Side-chain swaps in a minibinder against the methyltransferase NEP1

The starting design is an 86-residue minibinder for which the modelling finds no reliable resting place on its target, the ribosomal RNA small subunit methyltransferase NEP1 from Pentapetalae. All structures and binding effects described here are computed, and none has been measured.

Target sequence: MSQIAHVALKAILDSPLNKYGLIGAIYVKIADGALFEVKPHVRIPRTLPRFSGLMLELLQKSRIRTNDTNETLMSVIQEPVTRHLPANSRIIGISRNSRKLVDMLDYVNAAREDVHLVFVVGISTSKEINQQQLDDTISVTDLPVDATASIDLICGACEERWKCF

Starting design: RRLRPEDIEGISILKKRYYVLLEGNGLYRLEKRDNEIILRNSKYVVRKRVKKPSDIKLDTKESVYKVAKELLELAAELGKELQPAV

In silico complex, binder last:
């Protein structure tokens, strides 16, 4: 579990989309019920053992802060995630089993400029996403990919839409 | 990281866009733009210049595979590493 979250977070945090400052927020839901926020500018450990240690501290203390400025970089937050989203959000579930296979670049290009896109990517097979919280459910490829490839494809489409190159 | 032709694990065509799955679950888009063939995703890009883009067809999974393979073979011969997309 921790390994999959580590790889997924690195894919998001390292993306050009994030380097351009265009990711507003990152939320992680753990199967044990914890929901936490990750600031887009955080630097997380590059190795799994150190990341696992960071995650244990987060769950024990409910937040991770900088040593010098006391800024909260990661924090356990109250469910549901929708209470933390901007009012004008479109929430999009990413499923490998959806009948709606879309080209992600076309999908992002059709989105209204004044709407916050929120992508829900499942990184574990043990969890069902509450469909009533989703505005849409799509599949992004017919190839057998993991969450990281899905994240890269979504980020790449957004990067093309918003010129992060 | 160096991509090789034998790393190709799958080809997908969706609405005239061409996708190549490489070992390690890297999903790339193959494009023909101007005088170049480009294989890219969010983080990395490989490209080559072509003289006759009209001679290059991307209309079947086999043709997409062939073009991607040739691009990766050329990159390997020239010692080209993956370039950051940004």
């Amino acid at each position: 579990m921790s390994q999959i979250a580590h790889v997924a977070l690195k894919a998001i945090l390292d993306s050009p989309l994030n380097k351009y400052g265009l990711i507003g927020a990152i939320y992680v839901k753990i199967a044990d019920g914890a929901l936490f926020e990750v600031k887009p500018h955080v630097r997380i450990p590059r190795t799994l053992p150190r990341f696992s240690g960071l995650m244990l501290e987060l769950l024990q203390k409910s937040r991770i802060r900088t040593n010098d400025t006391n800024e909260t970089l990661m924090s356990v937050i109250q469910e549901p995630v929708t209470r933390h989203l901007p009012a004008n959000s479109r929430i999009i579930g990413i499923s490998r089993n959806s009948r709606k296979l879309v080209d992600m670049l076309d999908y992002v290009n059709a989105a209204r400029e004044d709407v916050h896109l929120v992508f829900v990517v499942g990184i574990s097979t043990s969890k069902e996403i509450n469909q009533q919280q989703l505005d849409d459910t799509i599949s992004v490829t017919d190839l057998p990919v993991d969450a990281t490839a899905s994240i890269d494809l979504i980020c790449g489409a957004c990067e093309e839409r918003w010129k992060c190159f | 990281r160096r991509l090789r032709p034998e790393d190709i694990e799958g080809i997908s065509i969706l609405k005239k866009r061409y996708y190549v799955l490489l070992e390690g679950n890297g999903l790339y888009r193959l494009e023909k733009r101007d005088n170049e063939i480009i294989l890219r995703n969010s983080k990395y890009v490989v490209r080559k210049r072509v003289k006759k883009p009209s001679d290059i067809k991307l209309d079947t999974k086999e043709s997409v595979y062939k073009v991607a393979k040739e691009l990766l073979e050329l990159a390997a011969e020239l010692g080209k590493e993956l370039q950051p997309a940004v």

Every swap is made in the binder. Each mutant is built from, and compared with, the parent sequence, meaning the best design at that point.

The first mutant carries Lys48Ile, in the binder's fifth strand. With the starting pose uncertain, no contacts can be assigned to the lysine. Predicted affinity increases, and this mutant becomes the parent sequence. The binder now has a defined pose, yet Ile48 makes no lasting contact with the target. Isoleucine is well suited to strands and may steady the fold, though the contacts themselves offer no explanation.

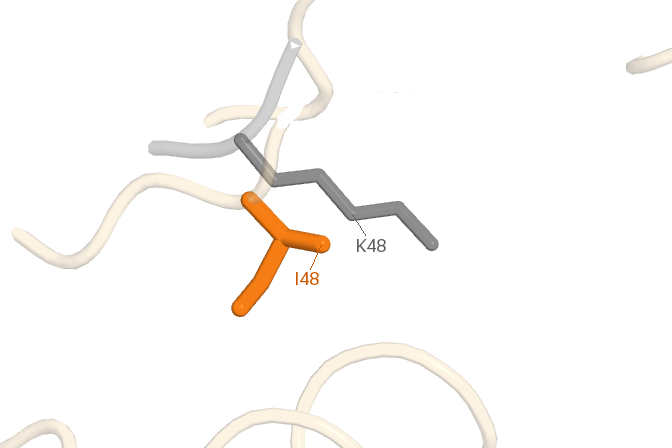
Lys48Ile has no target residue near enough to draw; in the close-ups, old side chains are gray, new ones orange and target residues blue. Dashes in these pictures mark polar contacts in a single prediction; the discussion ignores those that don't recur across predictions.

Leu14Gly+Leu21Phe alters the first and second strands. Leu14 lies against the target's Leu101, Val102 and Asp103, and Leu21 against its Leu143 and Pro144. Predicted binding is much weaker, and the pose becomes uncertain. Glycine removes a hydrophobic side chain and loosens the backbone, while phenylalanine may crowd its site, but the pair does not reveal which matters more.

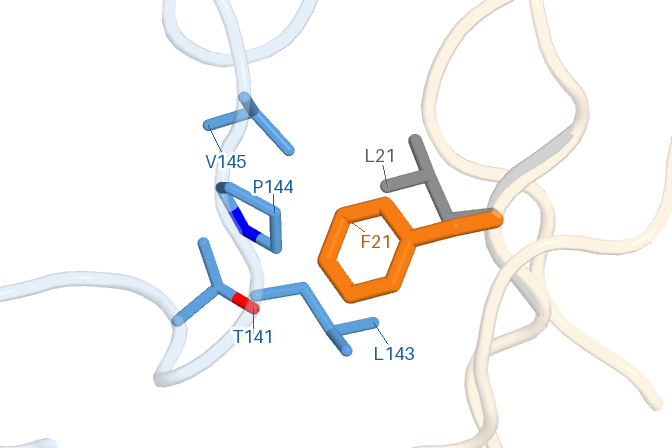
Leu21Phe, overlaid on the parent's pose, with target residues Thr141, Leu143, Pro144 and Val145.

Lys15Met replaces a loop lysine that rests against the target's Asp103. The predicted effect is strongly negative. No dependable pose remains, perhaps because methionine offers no good polar partner to the acidic surface formed by the target's Asp103 and Asp106.

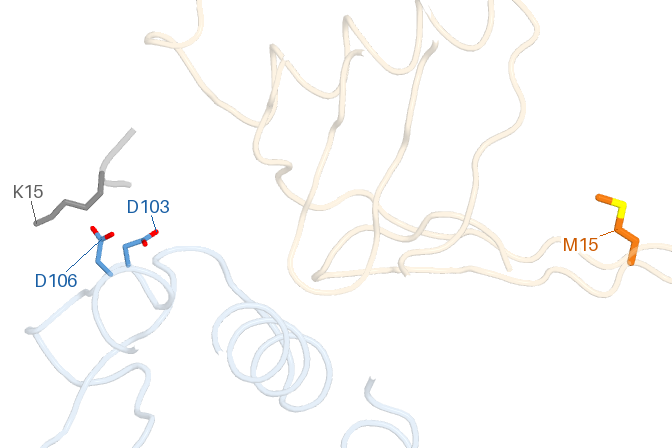
Lys15Met, overlaid on the parent's pose, beside target Asp103 and Asp106.

In the second strand, Tyr19Ser exchanges a residue that hydrogen-bonds to the same target Asp103. This mutant is far inferior by the score, and it cannot be placed with confidence. Serine keeps a hydroxyl group, but without the ring it probably cannot carry that group as far as the carboxylate.

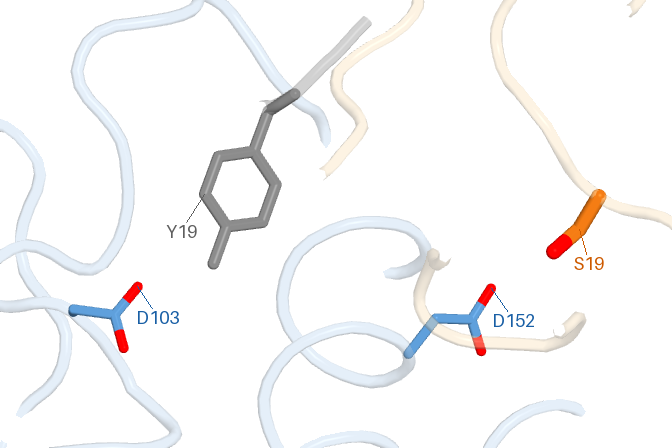
Tyr19Ser, overlaid on the parent's pose, with target Asp103 and Asp152.

Ser42Leu lies in a binder loop facing a target helix, where the serine touches Asp152 and hydrogen-bonds to Glu159. Predicted affinity decreases sharply, and the binder loses its defined position. Leucine cannot make the hydrogen bond and probably needs more room than the helix surface allows.

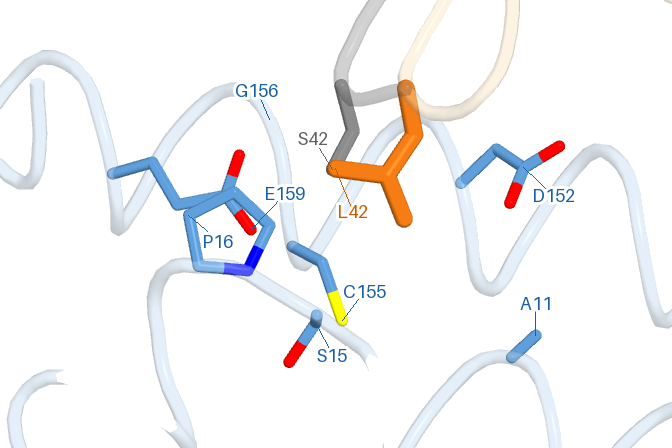
Ser42Leu among target residues including Asp152, Cys155, Gly156 and Glu159.

Lys43Glu changes the neighbouring residue. This lysine lies against the target's Ala11 and Asp14, hydrogen-bonds to the backbone of Ala11 and forms a salt bridge with Asp152. The swap is expected to hurt greatly, and it yields no trustworthy pose. Reversing the charge between target aspartates presumably turns attraction into repulsion, and glutamate cannot take over as a hydrogen-bond donor.

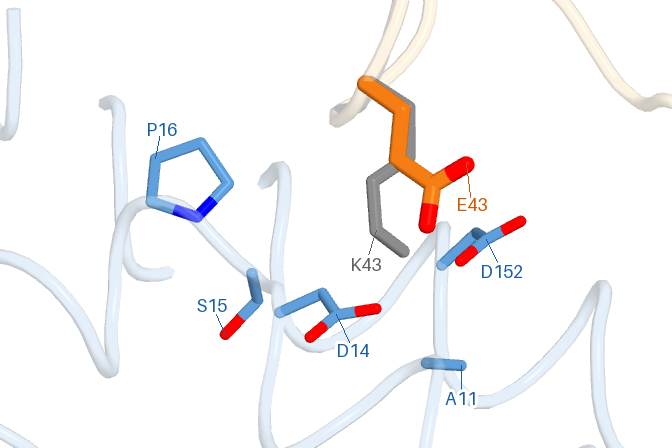
Lys43Glu with target Ala11, Asp14, Ser15, Pro16 and Asp152.

Arg17Val+Arg29Asn involves the second and third strands. Arg17 lies against the target's Asp103 and Leu105 and forms salt bridges with Asp103 and Asp106, while Arg29 pairs with its Glu160. Predicted binding is far weaker, with the placement again unresolved. The loss of positive charge opposite acidic residues is a plausible cause, although the share of each arginine is unknown.

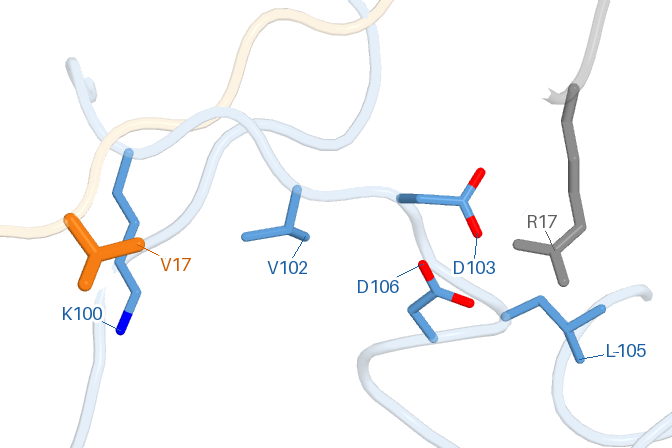
Arg17Val, overlaid on the parent's pose, near target Asp103, Leu105 and Asp106.

Leu14Ile substitutes an isomer for the leucine that covers the target's Leu101, Val102 and Asp103. The predicted effect is negative. Ile14 still meets Leu101 and Asp103 but no longer Val102. Elsewhere, the binder's Leu21 parts from target Pro144, and its Lys43 stops packing against target Ala11. Moving the branch nearer the backbone appears to change the fit enough to shift the binder.

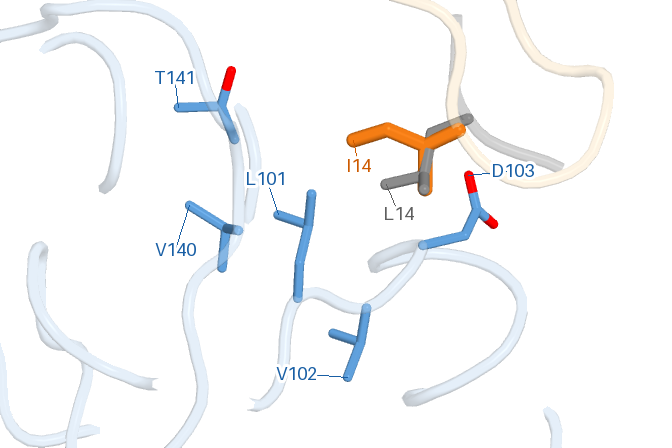
Leu14Ile with target Leu101, Val102, Asp103, Val140 and Thr141.

Leu14Met puts an unbranched hydrophobic chain in place of the same leucine, opposite target residues 101 to 103. Here predicted affinity decreases steeply, and no settled pose emerges. Hydrophobicity alone seems insufficient, and the more flexible methionine may fail to reproduce leucine's compact shape.

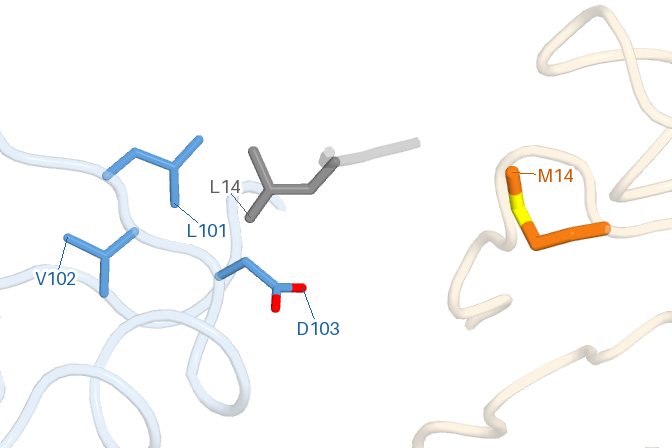
Leu14Met, overlaid on the parent's pose, with target Leu101, Val102 and Asp103.

Leu14Lys brings a positive charge to this leucine's site, which includes the target's Asp103. The mutant is greatly inferior by the score and has no reliable placement. Despite the nearby acid, a long charged chain is probably a poor match for the contact with the target's Leu101 and Val102.

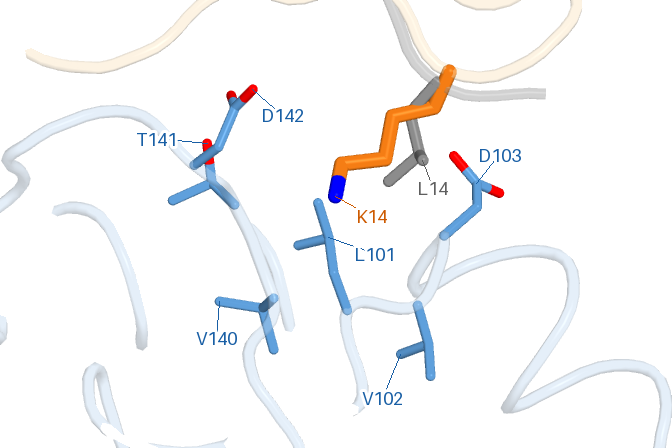
Leu14Lys, overlaid on the parent's pose, near target Leu101, Val102, Asp103 and Asp142.

Ser42Lys likewise introduces a positive charge, replacing the serine that meets the target's Asp152 and Glu159. The predicted effect is heavily negative, and the pose is left in doubt. Since both leucine and lysine fare badly here, limited space is a likely common cause, which even a complementary charge does not overcome.

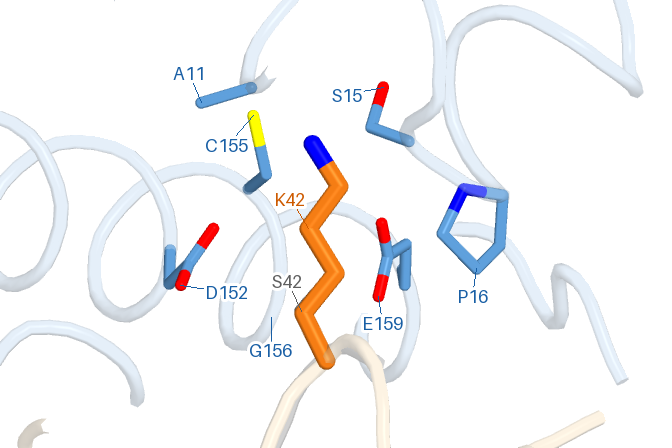
Ser42Lys, overlaid on the parent's pose, near target Asp152, Cys155, Gly156 and Glu159.

Lys15Asn places a short amide where the loop lysine touches the target's Asp103. Predicted binding is much stronger, and the swap joins Lys48Ile in the parent sequence. Asn15 keeps the contact with Asp103 and adds a hydrogen bond to target Asp106. The binder's Tyr19 now also reaches target Leu153, and its Leu21 reaches target Val145. Taken with the methionine mutant, this suggests that a well-placed hydrogen-bond donor matters more here than length or charge.

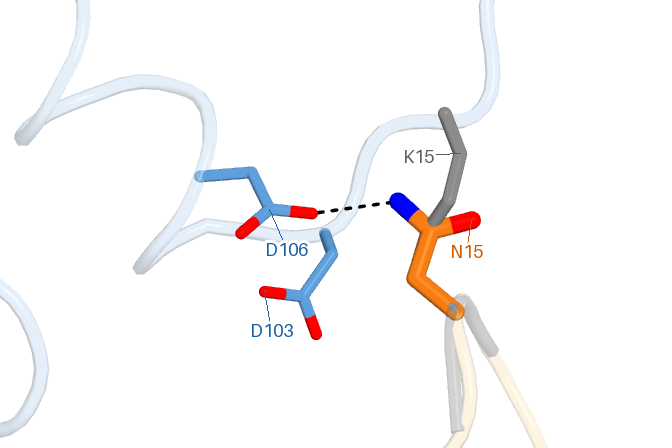
Lys15Asn beside target Asp103 and Asp106.

Leu14Gln tries an amide one position earlier, in place of the leucine lying on the target's Leu101, Val102 and Asp103. This swap is expected to hurt considerably. Gln14 hydrogen-bonds to the backbone of Val102 but gives up the leucine's packing, while the binder's Asn15 and Leu21 lose touch with target Asp103 and Val145, respectively. The new bond apparently cannot make up for a close hydrophobic fit.

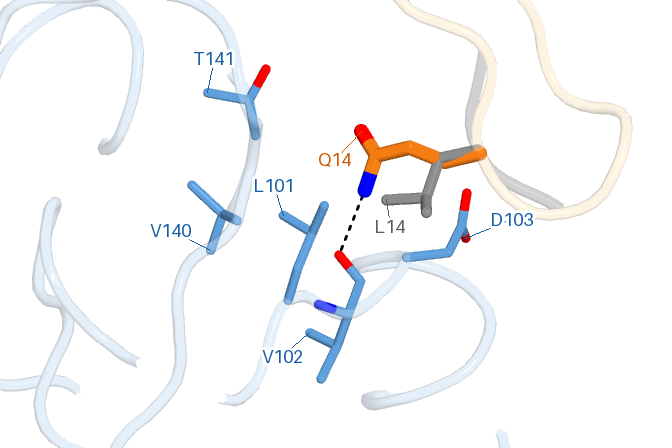
Leu14Gln with target Leu101, Val102, Asp103, Val140 and Thr141.

Lys43Ala shortens the lysine that engages the target's Ala11, Asp14 and Asp152. Predicted affinity decreases. The binder keeps a pose, and its Ser42 gains a contact with target Cys155, but Ala43 has no steady partner. The milder outcome than with glutamate, albeit in a different parent, suggests that losing the lysine's bonds is costly and adding repulsion costlier still.

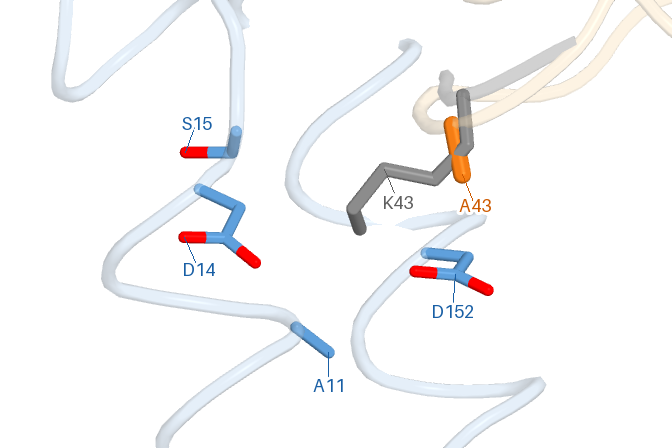
Lys43Ala with target Ala11, Asp14, Ser15 and Asp152.

Leu27Val+Asn41Gln spans the third and fourth strands. Leu27 rests on the target's Thr141 and Leu153, whereas Asn41 only grazes its Asp152. The mutant is superior by the score, and both swaps pass into the parent sequence. Val27 keeps Leu153 and trades Thr141 for Leu143, while Gln41 remains at the fringe of Asp152. The binder's terminal Val86 gains a contact with target Phe165, although its Asn15 no longer packs against target Asp103, nor its Leu21 against target Val145. The smaller valine may sit better between the target's leucines, but neither swap is tested alone, so the gain belongs to the pair.

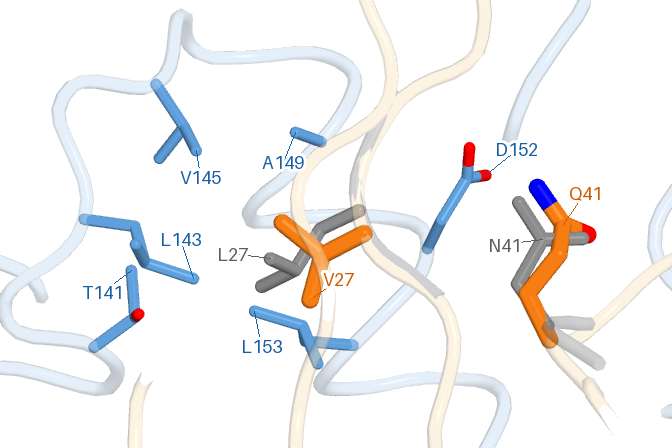
Leu27Val+Asn41Gln with target residues including Thr141, Leu143, Asp152 and Leu153.

Glu36Tyr changes a fourth-strand residue that has no regular contact with the target. Predicted binding is weaker. Tyr36 finds no partner either, but contacts shift elsewhere. The binder's Tyr19 leaves target Leu153, its Ser42 stops packing against target Asp152, and its Lys43 loses the hydrogen bond to target Ala11. In exchange, Lys43 touches the target's Pro16 and Phe165, and Asn15 regains its contact with target Asp103. The lost interactions may outweigh the new ones, though how the tyrosine causes the shift is unclear.

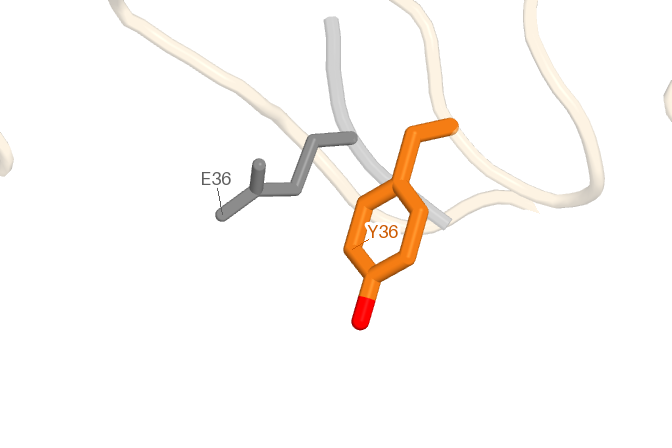
Glu36Tyr, with no target residue near enough to draw.

Glu31Leu replaces a third-strand glutamate that also lacks a steady target partner. Predicted affinity is essentially unchanged, and the parent sequence is retained. Leu31 stays out of contact, while the salt bridge to the target's Glu160 passes from the binder's Arg29 to its Arg33. One arginine may simply stand in for the other.

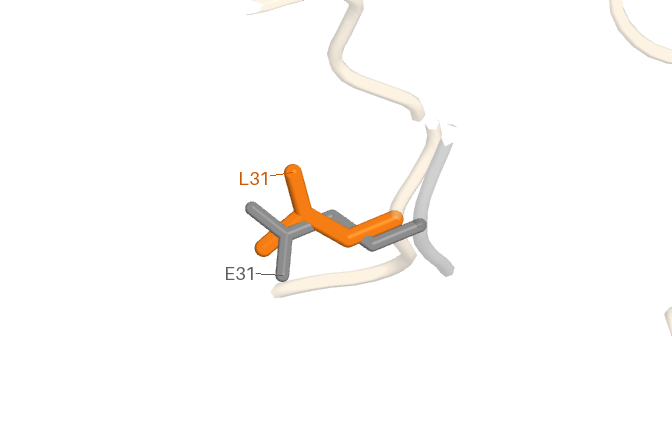
Glu31Leu, with no target residue in drawing range.

Pro53Glu alters a loop proline that makes no sustained contact with the target. The predicted effect is neutral, so the swap is not carried forward. Glu53 also stays clear of the interface, which probably explains why its charge and added flexibility matter so little.

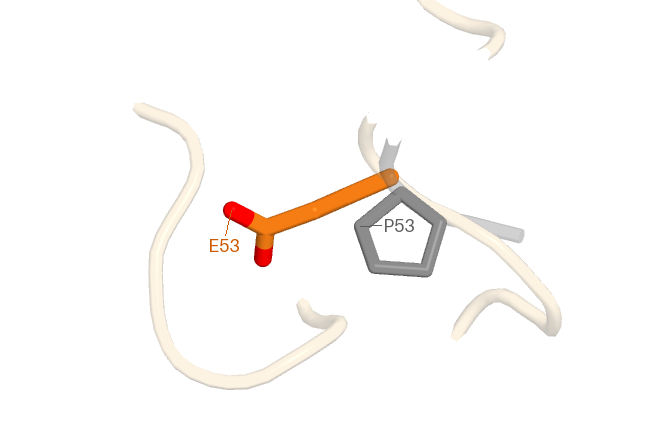
Pro53Glu, without any target residue close enough to show.

The best design overall is therefore Lys15Asn+Leu27Val+Asn41Gln+Lys48Ile. Its predicted binding is far stronger than that of the starting design, and its interface is modelled with confidence.

Final design: RRLRPEDIEGISILNKRYYVLLEGNGVYRLEKRDNEIILRQSKYVVRIRVKKPSDIKLDTKESVYKVAKELLELAAELGKELQPAV

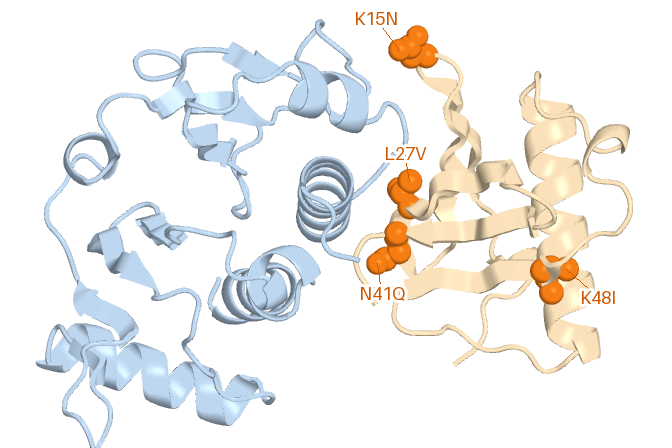
The whole final complex, with the target in pale blue, the binder in pale orange and side chains that differ from the start as orange spheres.

On this target, the predictions favor close hydrophobic packing combined with well-placed hydrogen-bond donors and positive charges. Around the target's Leu101 to Asp106, the binder does best with leucine at 14, which none of the substitutes tried can match, a short amide at 15 to bond with Asp106, and tyrosine at 19 to reach Asp103. Against the target's acidic helix, the predictions favor a small hydroxyl side chain at binder position 42, facing Glu159, and lysine at 43, linking Asp152 to the backbone of Ala11. Isoleucine at 48 is favored too, apparently for an indirect reason.

Other binder positions are supported less directly. Arg17 and Arg29, which pair with target acids, and Leu21 and Val27, which cover the target's Leu143, Pro144 and Leu153, are tested only in paired swaps. Ser12, bonded to target Asp142, and Val86, lying against target Pro16 and Phe165, are never varied. The predictions disfavor methionine at 15, shortening Tyr19, larger side chains at 42, and removing or reversing the charge at 43. Positions outside the interface call for some care as well, since changes at 31 and 53 are tolerated but tyrosine at 36 is expected to weaken binding.